Designing a minibinder against a Klebsiella winged helix-turn-helix protein

A tyrosine on one of the target's strands marks this site, its ring offering both a surface to pack against and a hydroxyl for hydrogen bonds. The target is a winged helix-turn-helix domain-containing protein from Klebsiella, and the binder has 63 residues. All structures and binding effects here are model predictions, not experimental findings.

Target: MTDSLKKAYAYSIGREVLYQTSGCLLLNIQRVGESSPKVCSLKLRKTMSELFLYLLENATTRVVSDEELLTQVWDKNGLKGTPHRLWEVMKDLKRKISELGVDEEFILRINSHGYLIKDGFVLPLYHIG

Starting binder: NRFEFNEKFAPKTEEEAREMLEGLIRLAEEYERAGGDPEVLEALRALIEYFRSLIERFRRENQ

The two are predicted to dock like this:
């Protein structure tokens, strides 16, 4: 089994949500009974989009620590990161994806150490080529 | 079209709408090329047209 170095153009989350990586766009289709499906798109901006992408890329197979997130999402981008700031952005991210119908346990807090993406819920989508 | 659009998350400005529209068009193209779910593609195309209508409305309101 060979490691892939490809970048995903989108992630499918729970079959009802797509996250486009380049545009930082969440797309949701809500299918409710016989009613017309409801569709929306939400753009994530700034640090929140970088945080979400890092989690999708790295937290599906291992816990990503708070320190790693502060380094890779804040310090790498020239931002001042603190545990409080991480908590605030993470809280807002979880709220936004929950409003789009993503399971509240999609992003799991692990023992005051880090975060994990719920296994079996995320499918990276790659260019055909 | 058979879709309802959730106004809660609609873009608030012409600039925001145009940025999101460009992303949606690219996503639809890539998803179709990958053989994606036909219902999702239909929703993406409907959403693209919805965003085009939003941009026209913003243009009228801004002038």
């Amino acid at each position: 089994m060979t490691d892939s170095l490809k970048k995903a153009y989108a992630y499918s989350i729970g079959r009802e949500v797509l996250y486009q990586t380049s545009g930082c766009l969440l797309l949701n289709i809500q299918r409710v009974g016989e009613s017309s499906p409801k569709v929306c798109s939400l753009k994530l901006r700034k640090t929140m989009s970088e945080l979400f992408l890092y989690l999708l890329e790295n937290a599906t197979t291992r816990v990503v620590s708070d320190e790693e997130l502060l380094t890779q999402v804040w310090d790498k981008n020239g931002l001042k990161g603190t545990p409080h700031r991480l908590w605030e952005v993470m809280k807002d991210l979880k709220r936004k994806i929950s409003e789009l119908g993503v399971d509240e346990e999609f992003i799991l807090r692990i023992n005051s150490h880090g975060y994990l993406i719920k296994d079996g819920f995320v499918l990276p989508l790659y260019h055909i080529g | 079209n058979r879709f309802e659009f959730n106004e809660k998350f609609a873009p608030k400005t012409e600039e925001e709408a145009r940025e999101m529209l460009e992303g949606l068009i690219r996503l639809a193209e890539e998803y179709e090329r990958a053989g994606g779910d036909p219902e999702v593609l239909e929703a993406l195309r409907a959403l693209i047209e919805y965003f085009r209508s939003l941009i026209e409305r913003f243009r009228r309101e801004n002038q």

The binder meets the target with an N-terminal loop and two helices. Each trial alters the working design, the best so far. Target residues are labelled as such, and all others are the binder's.

1. R26->L + L44->I. R26 on helix 1 grazes target Q20 and S22, while L44 on helix 2 packs against target L27. The pair is predicted to strengthen binding greatly and enters the working design. Both new residues keep the old partners, and A34 now meets target Y9. Subtly better packing is possible, but the contacts hardly explain so large a gain.

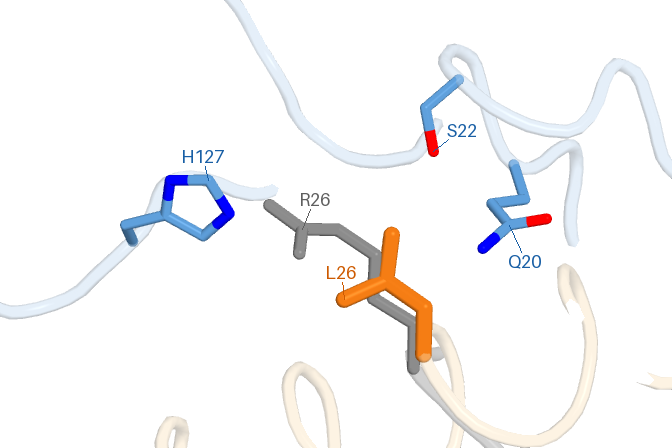
R26->L near target Q20, S22 and H127, with the old side chain gray, the new one orange and target residues blue. These views use one predicted model apiece and draw its polar contacts as dashes; the description keeps to bonds found in a majority of the models.

2. E30->D + Y31->F. On helix 1, E30 lies against target Y9 and H127, and Y31 against target L18. Predicted binding is essentially unchanged, so the working design stays. These contacts persist, and D30 hydrogen-bonds to target H127. A shorter acid and a ring without its hydroxyl appear adequate here.

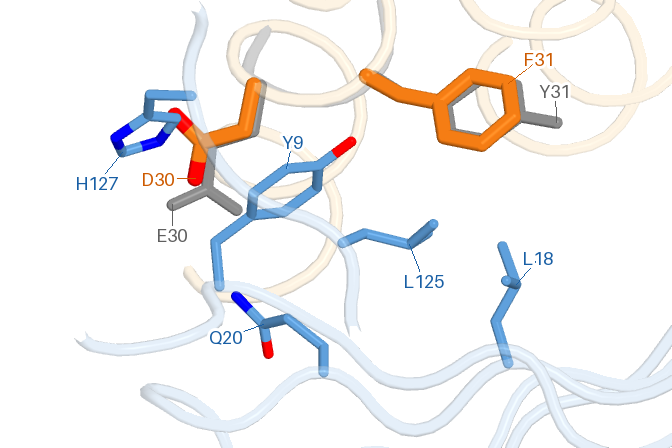
E30->D + Y31->F with target Y9, L18 and H127.

3. E16->R + V40->A. E16 on helix 1 brushes target R45, and V40 on helix 2 rests on target I29. The variant ranks far lower and is dropped. R16 reaches target K43, while A40 scarcely meets target I29. Placing like charges together and losing nonpolar bulk could each be costly.

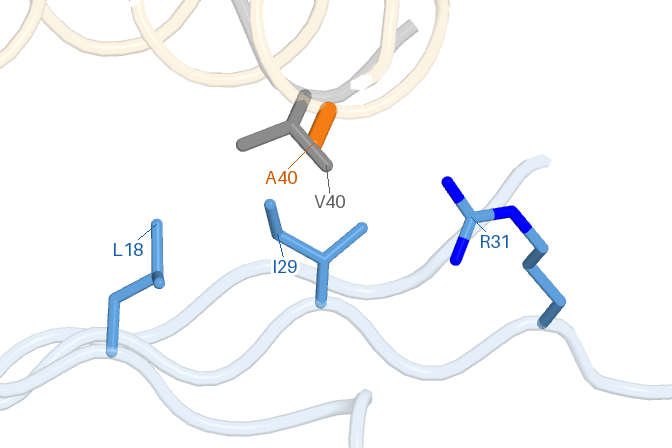
V40->A with target L18, I29 and R31.

4. E4->Q + A34->P. In the loop, E4 packs against target S36 and K38 and makes backbone hydrogen bonds with target P37 and V39. A34 touches target Y9. The predicted effect is negative, and neither substitution is kept. Q4 preserves its contacts, but P34 loses steady contact. Proline may distort helix 1, though removing the acid beside target K38 could also matter.

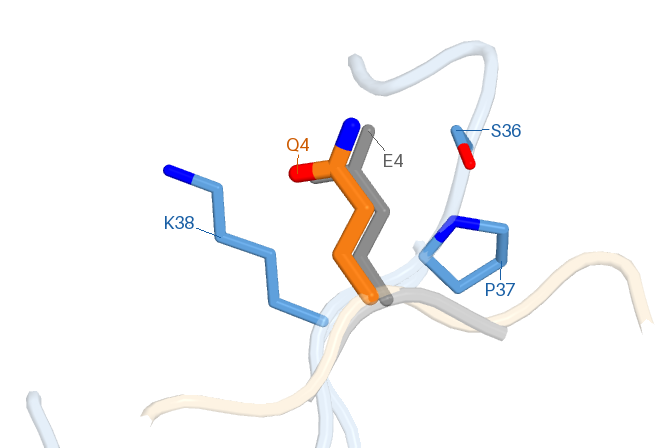
E4->Q with target S36, P37 and K38.

5. R33->G + L47->Y. R33 on helix 1 skims target I128, and L47 on helix 2 packs against target V39. The pair is expected to help and joins the working design. Y47 spreads over target L27, V39, C40 and S41, hydrogen-bonding to both the backbone and side chain of that serine. G33 remains peripheral, and F3 and N6 lose some contacts. The tyrosine's blend of packing and polar bonding is the likelier cause, although it is not tested alone.

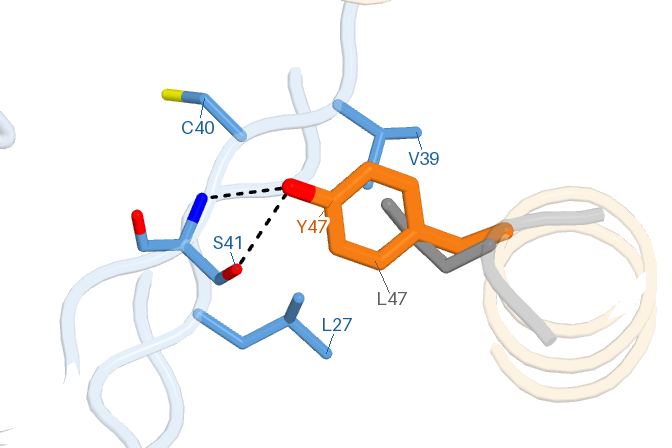
L47->Y with target L27, V39, C40 and S41.

6. K8->E + L27->F. K8 in the loop has no steady partner, while L27 on helix 1 lies against target Y9 and Q20. The ranking barely moves, and the working design stands. E8 is also free, and F27 adds target A10, L18 and L27. However, Y31 loses target L18, and I44 and Y47 lose target L27, so the ring may merely take over its neighbours' packing.

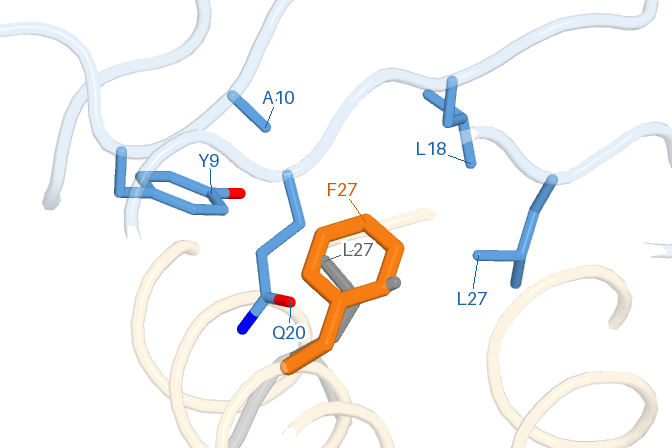
L27->F with target Y9, A10, L18, Q20 and L27.

7. E4->T + A43->G. E4 lies along target S36 to V39, and A43 on helix 2 sits against target I29. These substitutions are predicted to impair binding severely and are discarded. T4 keeps the backbone pairing and adds a bond to target P37, but stops packing on target S36 and K38. G43 hardly reaches target I29. Both probably thin the interface, and glycine may also loosen the helix.

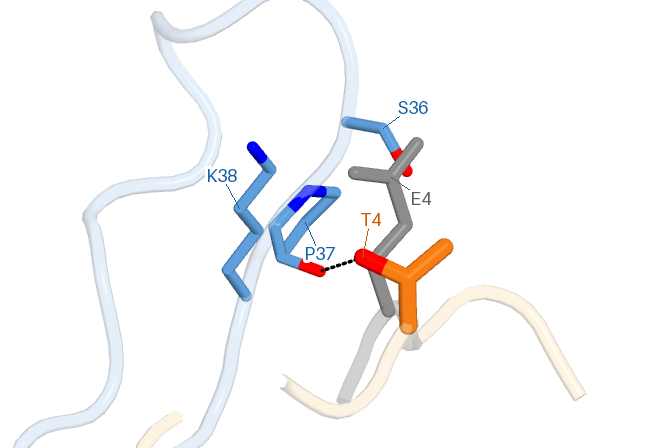
E4->T with target S36, P37 and K38.

8. N6->P + L27->F. N6 in the loop lightly touches target V39 and C40, and L27 contacts target Y9 and Q20. The variant ranks much lower and is set aside. The model cannot place it reliably. Since F27 is tolerated in trial 6, suspicion falls on proline, which restricts the backbone and lacks the amide hydrogen used in strand pairing.

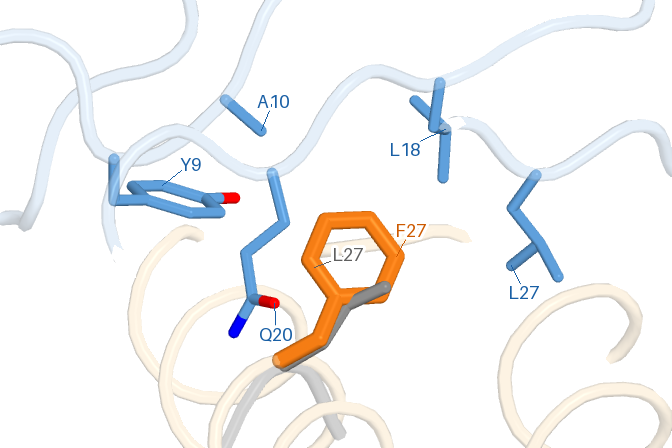
L27->F, superimposed on the working design, with target Y9, Q20 and L27.

9. L26->D + E30->F. L26 grazes target Q20 and S22, and E30 packs against target Y9 and H127. The pair is expected to hurt and is not retained. F30 keeps both partners, but D26 only brushes target Q20, and the backbone bond from G23 to that glutamine disappears. Either substitution may shift helix 1 unfavorably.

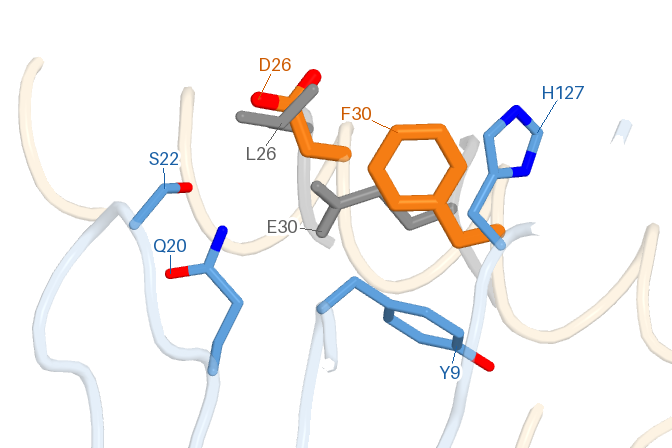
L26->D + E30->F with target Y9, Q20, S22 and H127.

10. N6->F + E30->L. N6 sits loosely by target V39 and C40, and E30 by target Y9 and H127. The predicted effect is strongly negative, leaving the working design as it is. No dependable pose emerges, so there are no contacts to interpret. Both substitutions replace polar groups with hydrophobic ones, and their effects cannot be separated.

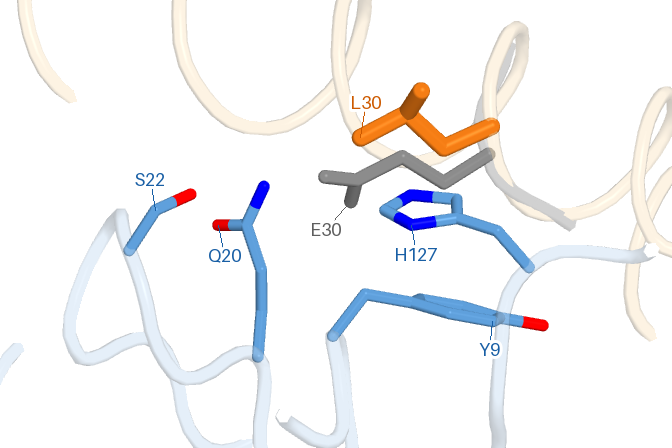
E30->L, superimposed on the working design, with target Y9 and H127.

11. L26->E + G33->K. L26 makes glancing contact with target Q20 and S22, as G33 does with target I128. The variant ranks about level and is not adopted. E26 hydrogen-bonds to target Q20 and S22, while K33 stays marginal, and Y31 and A34 lose their usual partners. Hydrogen bonds at an exposed edge may bring little because water satisfies the same groups.

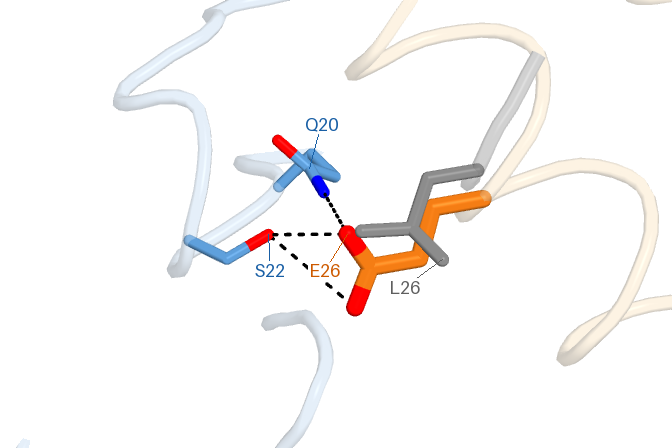
L26->E with target Q20 and S22.

12. F9->K + L26->E. F9 in the loop nestles against target C40, E99 and L100, and L26 borders target Q20 and S22. Binding is predicted to weaken sharply, and the pair is dropped. K9 forms a salt bridge with target E99 but loses target L100, while E26 bonds to target S22. As E26 is tolerated in trial 11, the likely cost is the lost ring, which a charge pair does not replace.

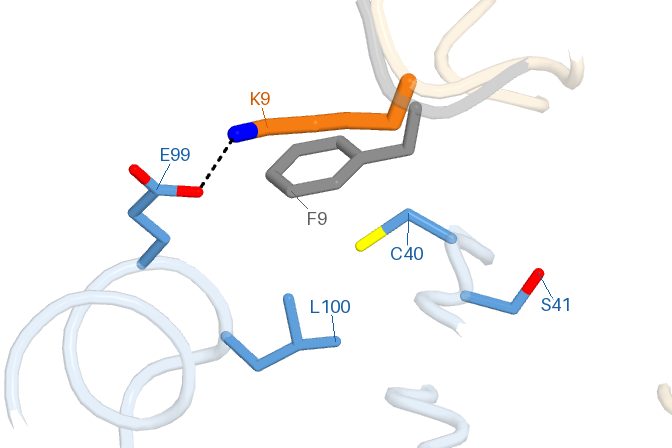
F9->K with target C40, E99 and L100.

13. E19->S + L24->N. On helix 1, E19 forms a salt bridge with target R45, and L24 packs against target L25. This combination is expected to hurt badly and goes no further. Its placement on the target is uncertain. Losing the charge pair or putting an amide into a nonpolar contact could be responsible.

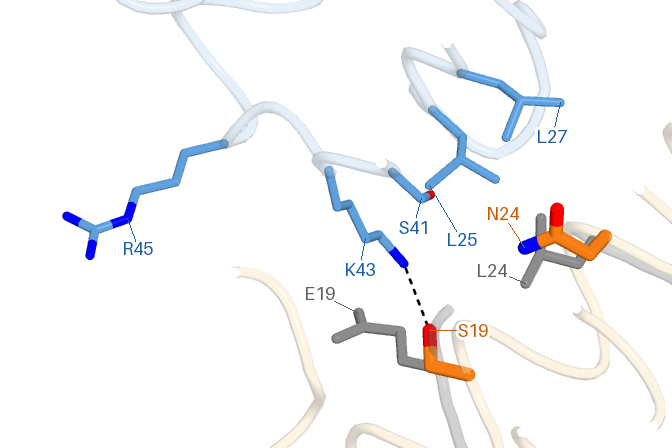
E19->S + L24->N with target L25, K43 and R45.

14. F3->W + V40->M. F3 in the loop rests on target P37, and V40 now only skims target L18 and I29. The variant falls far down the ranking and is discarded. The binder shifts, bringing W3 to target Y9, L125 and H127, and M40 to target Y9, L18, Q20 and L27. G23 loses its bond to target Q20. The larger side chains seem to favor a different, poorer arrangement.

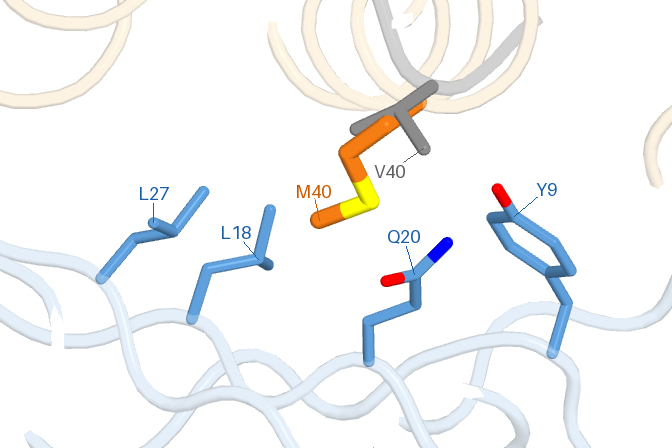
V40->M, with the two designs superimposed, beside target Y9, L18, Q20 and L27.

15. F5->Y + F9->A. F5 in the loop covers target V39, and F9 contacts target C40, E99 and L100. A large negative effect is predicted, so neither is carried forward. Y5 keeps its partner, whereas A9 only brushes target C40 and S41. As in trial 12, the missing ring at position 9 is the probable cause.

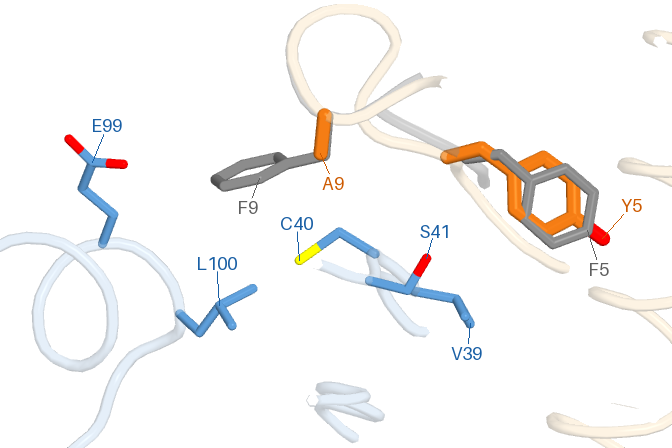
F5->Y + F9->A with target V39, C40, E99 and L100.

16. E30->F + Y31->W. E30 meets target Y9 and H127, and Y31 meets target L18. The pair is predicted to impair binding greatly and is left behind. Both rings add contact with target L125, but G23 loses its bond to target Q20 and A34 leaves target Y9. The extra bulk may lever helix 1 out of position.

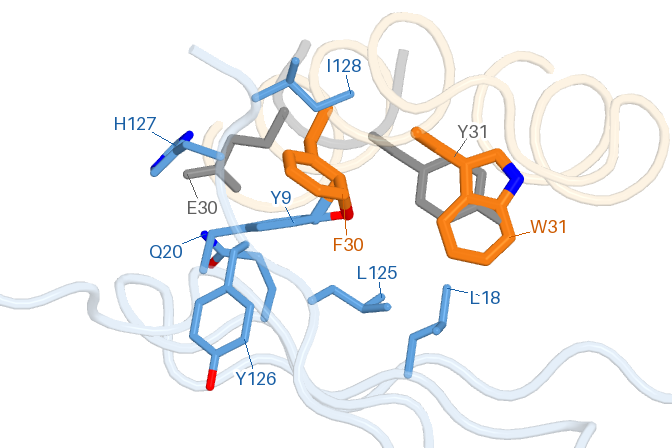
E30->F + Y31->W with target Y9, L18, L125 and H127.

17. Y31->W + A43->E. Y31 packs against target L18, and A43 against target I29. The working design stays, because this variant ranks far lower. The model finds no convincing complex. Tryptophan may crowd its site, and glutamate would put a charge against nonpolar target I29.

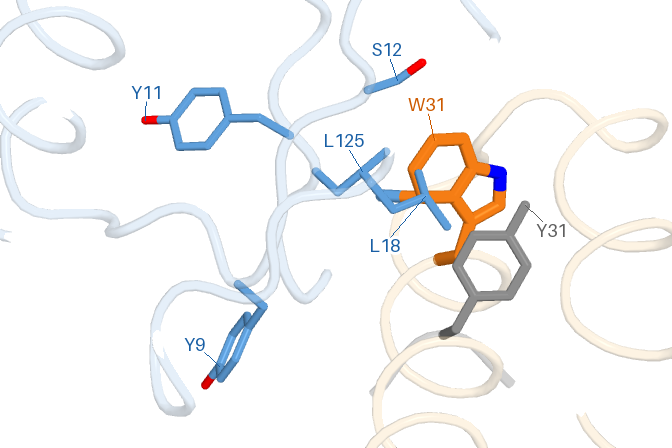
Y31->W with target Y9, L18 and L125.

18. F9->V + L27->Q. F9 lies against target C40, E99 and L100, and L27 against target Y9 and Q20. Predicted binding weakens drastically, and both substitutions are dropped. No trustworthy pose is obtained. Valine again removes the ring at position 9, though a polar residue at 27 may add to the loss.

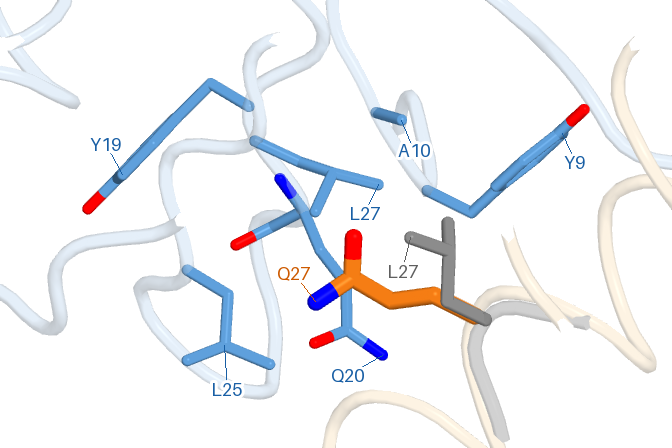
L27->Q, superimposed on the working design, with target Y9, Q20 and L27.

19. E30->F + Y47->F. E30 touches target Y9 and H127, while Y47 packs on target L27, V39, C40 and S41 and hydrogen-bonds to the serine. The pair is expected to hurt greatly and is not kept. Both rings retain the packing, but the bonds to target S41 vanish. This suggests that the hydroxyl matters, although F30 also appears in two other lower-ranked variants and may share the cost.

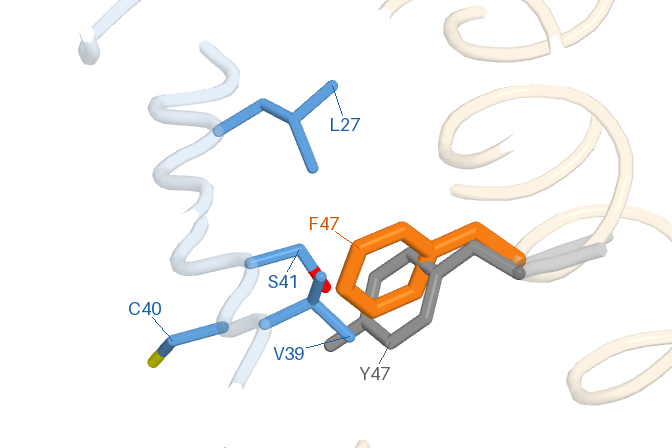
Y47->F with target L27, V39, C40 and S41.

The best design comes from trial 5 and carries R26->L + L44->I + R33->G + L47->Y. It ranks far above the start, and its predicted interface is confident.

Final binder: NRFEFNEKFAPKTEEEAREMLEGLILLAEEYEGAGGDPEVLEAIRAYIEYFRSLIERFRRENQ

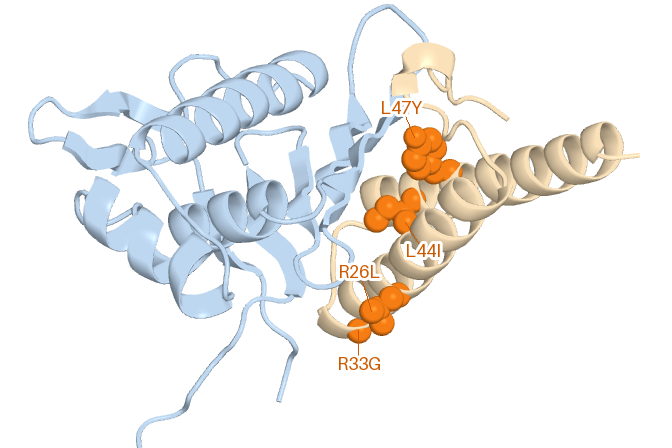
The final complex, with the target pale blue, the binder pale orange and side chains that differ from the start as orange spheres.

Because substitutions come in pairs, preferences at single positions remain inferences. In the loop, the predictions favor backbone pairing from position 4 to target P37 and V39, flanked by aromatic residues, and a phenylalanine at 9 against target C40 and L100. On helix 1 they favor an acid at 19 facing target R45, nonpolar residues at 20 and 24 over target L25, and leucine or phenylalanine at 27 beside target Y9. An acid suits 30, and tyrosine or phenylalanine suits 31, while 26 and 33 appear more permissive. On helix 2 they favor valine at 40, alanine at 43 against target I29, isoleucine at 44 against target L27, and tyrosine at 47 bonding to target S41.

The predictions argue against proline at 6 or 34, hydrophobic residues at 30, tryptophan at 31, and trading nonpolar packing for charge. Added contacts do not reliably help when they displace those the interface already has.